# Matching side chains to a bacterial acetyltransferase

This site on a bacterial GCN5-related N-acetyltransferase mixes aromatic and aliphatic side chains with many acidic ones. A binder has to cover the greasy groups while supplying partners for any charges it buries. The structures and binding outcomes discussed here were all computed, not measured.

Target sequence: MQVTLDAITVDNYEAVCDLDVSEAQQDFVAGNTWSLVQAAFHPGYQTRAIQADGELVGFFMWVPETPQRISIWRFMVDQRWQGRGIGRRALELALAQIRDTPGLAEIEICYNPHNPVAGAFYGSFGFVETGMDDDGEDMLAVLPVTPPK

Starting minibinder, 92 residues: MKVYRIWMARLYITKDGIPAVRVEALVYIDEDGEPYVDEDELKKFPPGIYAAAVRTEDNVYLLEYRVKDGDVKSKKYKLKKSRRLEFLELEE

Modelled complex:
Amino acid sequence: MQVTLDAITVDNYEAVCDLDVSEAQQDFVAGNTWSLVQAAFHPGYQTRAIQADGELVGFFMWVPETPQRISIWRFMVDQRWQGRGIGRRALELALAQIRDTPGLAEIEICYNPHNPVAGAFYGSFGFVETGMDDDGEDMLAVLPVTPPK
Amino acid sequence: MKVYRIWMARLYITKDGIPAVRVEALVYIDEDGEPYVDEDELKKFPPGIYAAAVRTEDNVYLLEYRVKDGDVKSKKYKLKKSRRLEFLELEE
Repeated sequence: MQVTLDAITVDNYEAVCDLDVSEAQQDFVAGNTWSLVQAAFHPGYQTRAIQADGELVGFFMWVPETPQRISIWRFMVDQRWQGRGIGRRALELALAQIRDTPGLAEIEICYNPHNPVAGAFYGSFGFVETGMDDDGEDMLAVLPVTPPK
Repeated sequence: MKVYRIWMARLYITKDGIPAVRVEALVYIDEDGEPYVDEDELKKFPPGIYAAAVRTEDNVYLLEYRVKDGDVKSKKYKLKKSRRLEFLELEE
């Protein structure tokens, strides 16, 4: 299965808005429509469609919070496509693109601490939990970026 | 029943991308304390995808609407708290 990260365009943005997670996950994942609104008002926000064998299956948004930190604010795979290794491959691709950022020291992600698989999943990429966010709702985790050389 | 003025965003298409514009709307709070935009009012809006983020004391709601051909399709997400959702602010 070939996984790619692609631009969100006039041809796919409605389909991106239609992607869904399971009802159980909807408490953890906001819909993609608002993320596209946020990106429309913030030129530095980065969005990607996730495709698997040419099918639209998911979405990323990451944000340059400082010159040294990029935070992944949104990452989802549509319910119909979960459990197939797409999420792991998509995150590998996203981290590769984010690491190309000059001067970057770390990549952050957040997840609901009650999500039973998220901690182990992100930990397997080297993310280290740093504590709960200011609202006390999400666990924050950071992946250090090794400087070149 | 409480009514508030908010900014919604309308996504639309240009040759250069998918920009958004702010659109003023009224948000109503129903008997259960949940926000909504009146769909009869939305039917009069230009066709498109519309979204709003509304904060209550304990929750954040994302309201999503599609307006087409005099019809409105809606979806609502109820989140415990704002998770990097950023609310639209009025430009003055």

Each design added mutations to the best design so far and was compared with it.

## E64M and L85F

Binder strand residue E64 hydrogen-bonded to target T33, and the backbone of loop residue L85 bonded to target W34. With E64M and L85F, predicted affinity was far lower, and both were dropped. M64 and F85 lay against the same partners without those bonds. Lost polar anchoring may explain this, though neither mutation was isolated.

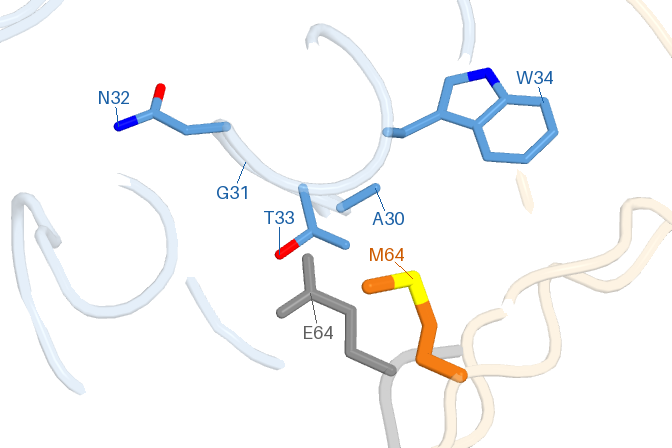
E64M near target T33 and W34, with the old side chain gray, the new one orange and target residues blue. Dashes in these pictures mark polar contacts in a single prediction; the text follows the consensus of the predictions, so the two can differ.

## V21T, E64Q, R83K and R84L

Binder V21 grazed target F41, E64 bonded to T33, and R83 brushed W73. Binder loop residue R84 salt-bridged target E108, hydrogen-bonded to Q38, S71 and R74, and packed against W73 and C110. The design ranked lower and was discarded. Q64 kept its bond, and T21 and K83 remained marginal, but L84 only skimmed target W34. Losing the arginine's network was the likeliest cause.

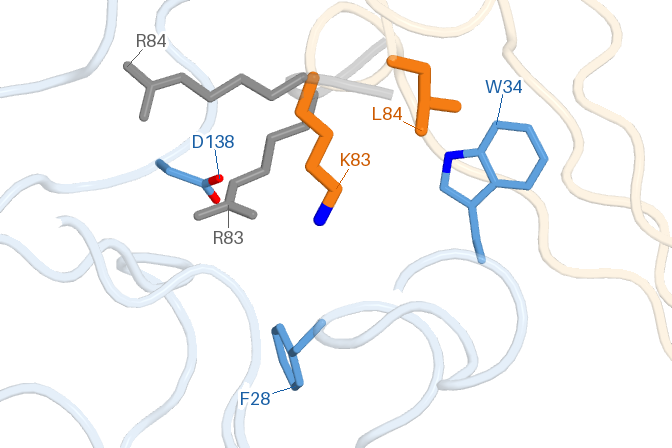
R84L and R83K near target F28, W34 and D138, with the old binder overlaid on the new pose.

## Y77R and K81R

Binder strand residue Y77 rested on target G31, while loop residue K81 lightly touched target D135 and E137. This pair made a better predicted binder and was carried forward. R77 salt-bridged target D20, bonded to the V29 backbone and packed along Q26, A30 and G31. R81 remained peripheral, so the gain probably came from R77, whose long, positive side chain suits an acid beside exposed backbone.

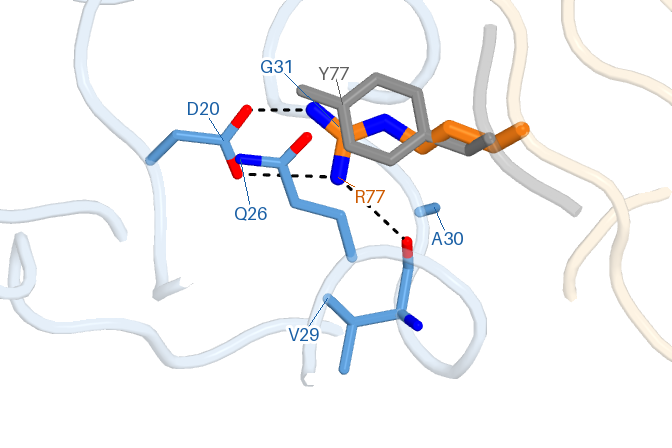
Y77R among target D20, Q26, V29, A30 and G31.

## A20E

Binder A20, on a strand, lay against target F41. Glutamate left predicted affinity about the same, and alanine stayed. E20 also contacted F41, perhaps through its methylene groups, with no new salt bridge.

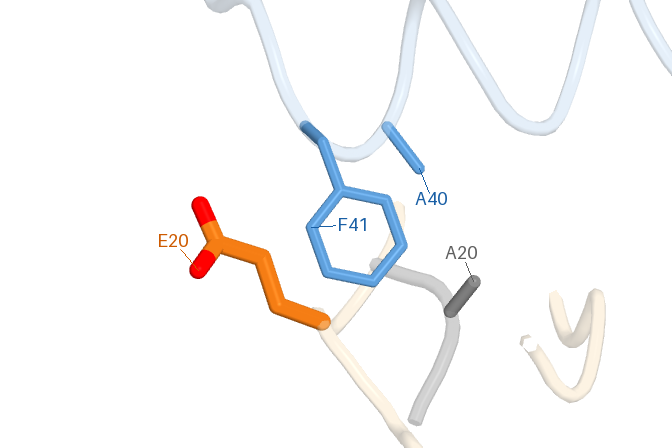
A20E beside target A40 and F41.

## A53P

Binder strand residue A53 sat against target W34. The proline design ranked higher and became the best design so far. P53 kept that contact, while binder A9 gained target F41 and binder I18 gained target T9 and V10. Proline's compact ring may fit the indole well and stiffen the strand.

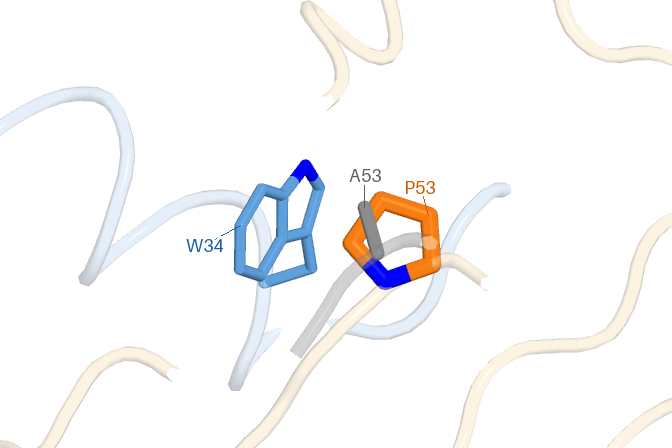
A53P beside target W34.

## A9V and S82L

Binder strand residue A9 contacted target V37 and F41, and the loop backbone at S82 bonded to target E137. The mutant was expected to be a much weaker binder and was set aside. V9 kept both partners, but L82 lost the bond, and binder I18 left target T9, V10 and Y13. Either crowding at position 9 or a disturbed loop could have been responsible.

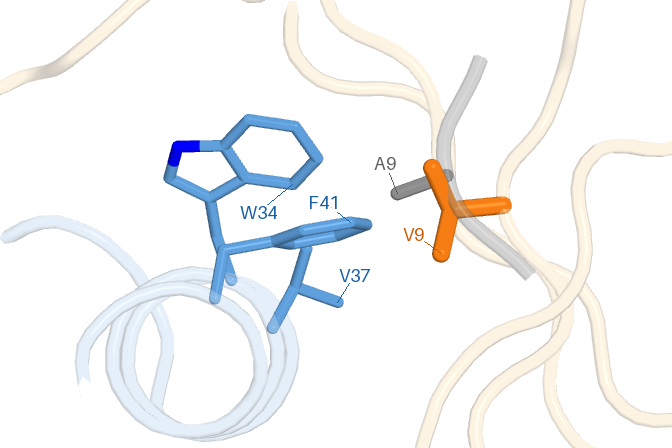
A9V near target W34, V37 and F41.

## A51S

Binder A51 packed against target W34 from a strand. Serine ranked about level and was not adopted here. S51 only brushed target T33 and W34, suggesting that the alanine contact contributed little.

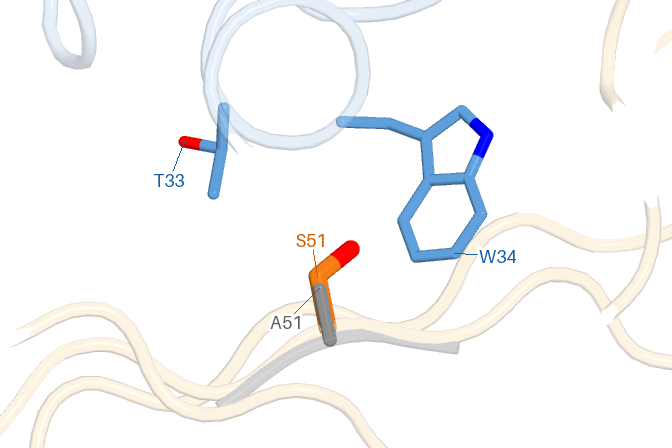
A51S beside target T33 and W34.

## L62S and R66K

On one binder strand, L62 covered target W34 and R66 salt-bridged target D18. The design was far less likely to bind, by the model, and was dropped. K66 preserved the salt bridge, but S62 made no stable contact and the binder shifted. Removing hydrophobic cover from the tryptophan seems the more probable cause.

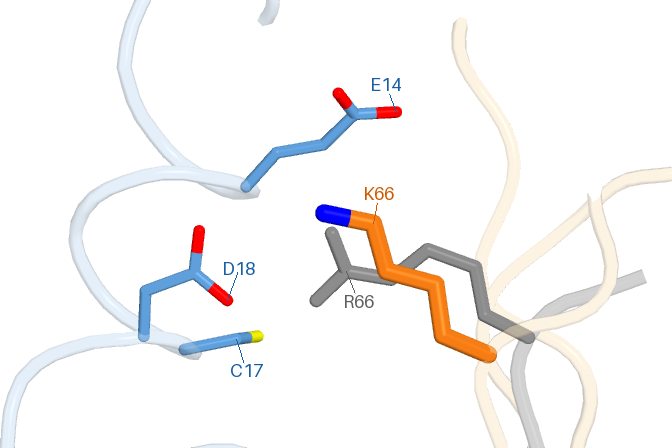
R66K near target E14, C17 and D18.

## R77K and L85Q

Binder R77 engaged target D20, Q26 and V29, while the L85 backbone bonded to target W34 and Q38. Predicted affinity fell sharply, so neither mutation was kept. K77 merely grazed target G31, and Q85 traded its backbone bonds for a bond to target R74. Lysine may lack the reach and hydrogen-bonding range of arginine, although Q85 could share the blame.

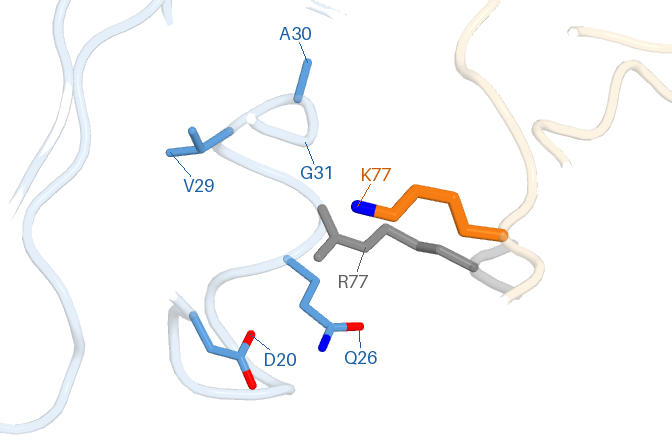
R77K among target D20, Q26, V29, A30 and G31.

## E86P

Binder loop residue E86 hydrogen-bonded to target Q38, H42 and Y45 and lay against W73. Proline produced a far poorer predicted binder and was discarded. P86 had no lasting contact, and binder R81 lost target F28 and D138. Proline lacks the carboxylate and restricts the backbone, so it probably both removed an anchor and distorted the loop.

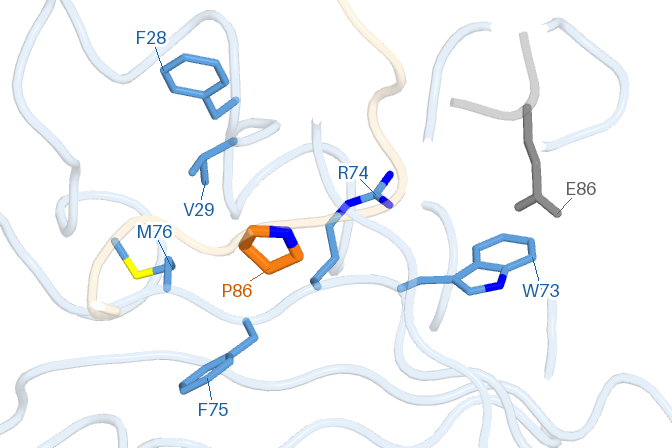
E86P with target F28, V29, W73 and R74, the old binder overlaid on the new pose.

## P53F

Binder P53 rested on target W34. With phenylalanine the design ranked lower, and proline stayed. F53 still met W34, but binder loop residues K80 and R81 lost contacts with target D27, F28 and D138. The larger ring may have altered how the binder sat.

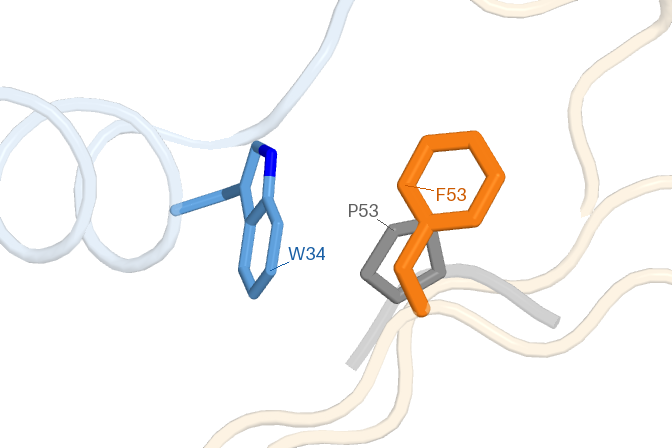
P53F beside target W34.

## P53M

Methionine next replaced the binder proline lying against target W34. It was expected to be a weaker binder and was not retained. M53 reached W34, but binder A9 lost target F41 and binder E64 lost its bond to T33. Both larger replacements trailed proline, suggesting that compact shape mattered more than added hydrophobic surface.

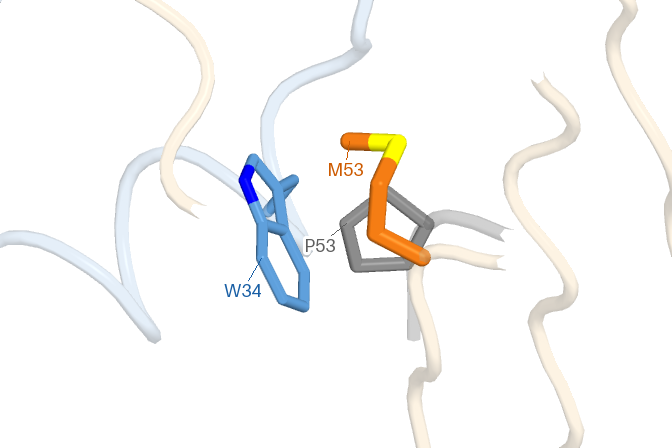
P53M beside target W34.

## G17Q and R83N

In the binder's loops, G17 grazed target V10, while R83 salt-bridged target D133 and D138 and bonded through its backbone to E137. Predicted affinity was essentially unchanged, and the pair was not carried forward. Q17 stayed marginal, and N83 hydrogen-bonded to D133 while keeping the backbone bond. Those salt bridges therefore appeared replaceable.

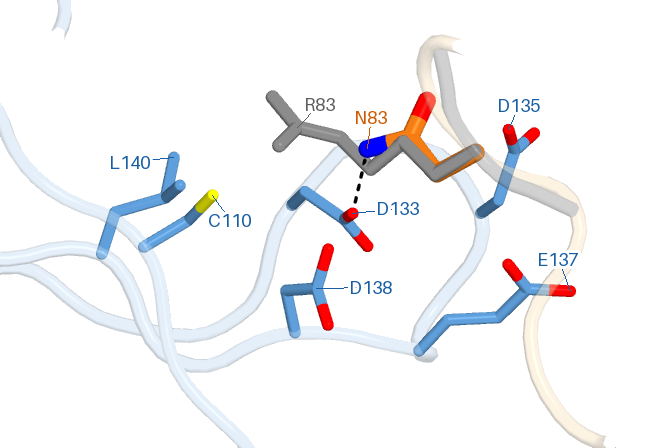
R83N near target D133, D135, E137 and D138.

## I13K, V21I, I29V and A51S

Binder loop residue I13 lay on target V10 and Y13. On the strands, V21 brushed target F41, I29 had no stable target contact, and A51 met target W34. The combination was more likely to bind, by the model, and all four were kept. K13 retained both partners, I21 and S51 touched only lightly, and V29 stayed clear. Elsewhere, binder L11, I18 and A20 gained target Y13, I8 and V37, respectively. A51S alone had been neutral, and these contacts do not reveal which mutation helped.

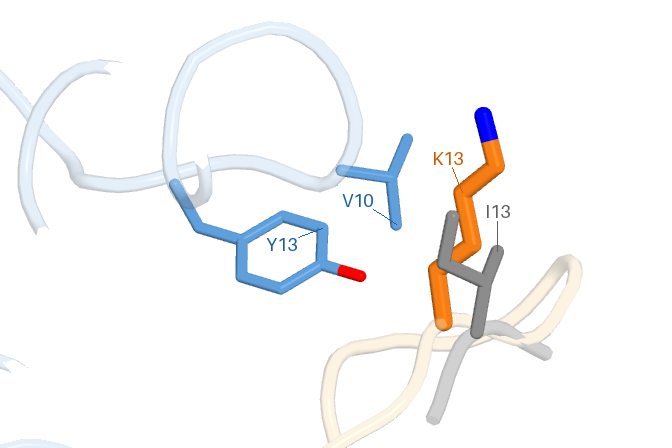
I13K beside target V10 and Y13.

## A20Y

Binder A20 now contacted target V37 and F41. Tyrosine ranked far lower and was dropped. Y20 touched target A40 and F41 instead, while binder A9 lost F41 and binder L11 lost Y13. Since flexible glutamate had been tolerated earlier, the rigid, bulky ring probably disrupted neighboring packing.

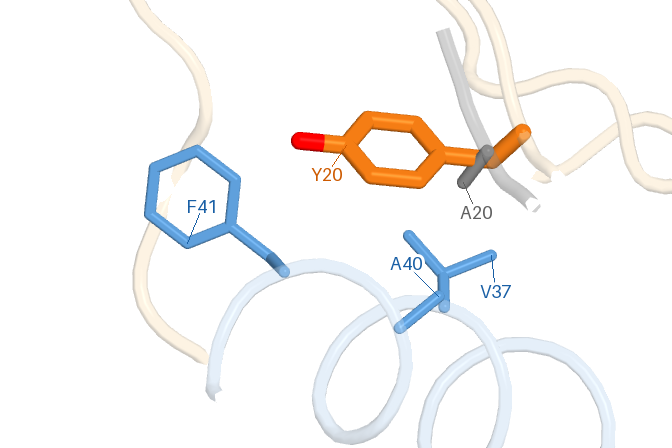
A20Y near target V37, A40 and F41.

## What the predictions favor

The best design overall carried I13K, V21I, I29V, A51S, A53P, Y77R and K81R. It ranked far higher than the starting design, and its interface was modelled with confidence.

Final sequence: MKVYRIWMARLYKTKDGIPAIRVEALVYVDEDGEPYVDEDELKKFPPGIYSAPVRTEDNVYLLEYRVKDGDVKSKKRKLKRSRRLEFLELEE

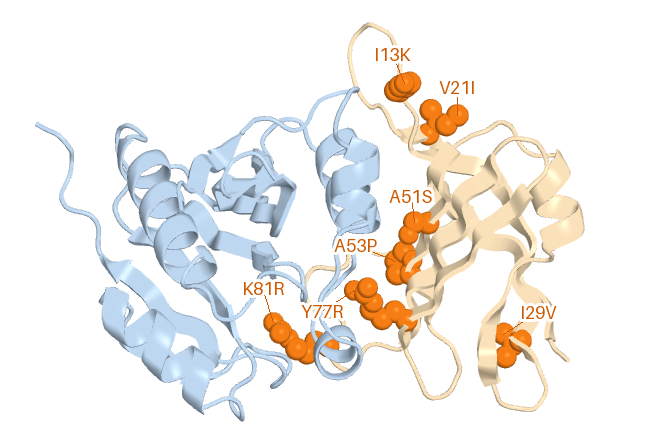
The final complex, with the target pale blue, the binder pale orange and side chains that differ from the start as orange spheres.

On the target's hydrophobic helical face, the predictions favored a close fit: proline at binder position 53 and probably leucine at 62 against W34, with alanines at 9 and 20 against V37 and F41.

Around that face they favored specific polar partners. Binder E86 bonded to target Q38 and Y45, and its replacement alone was very costly. Evidence from combined mutations also supported binder R77 at target D20 and V29, R84 at target E108 and S71, and the backbone bonds of S82 and L85. Binder positions 17, 51 and 83 appeared more forgiving.

The predictions argued against tyrosine at binder position 20, large side chains at 53, proline at 86, and trading the loop's polar anchors for hydrophobic groups.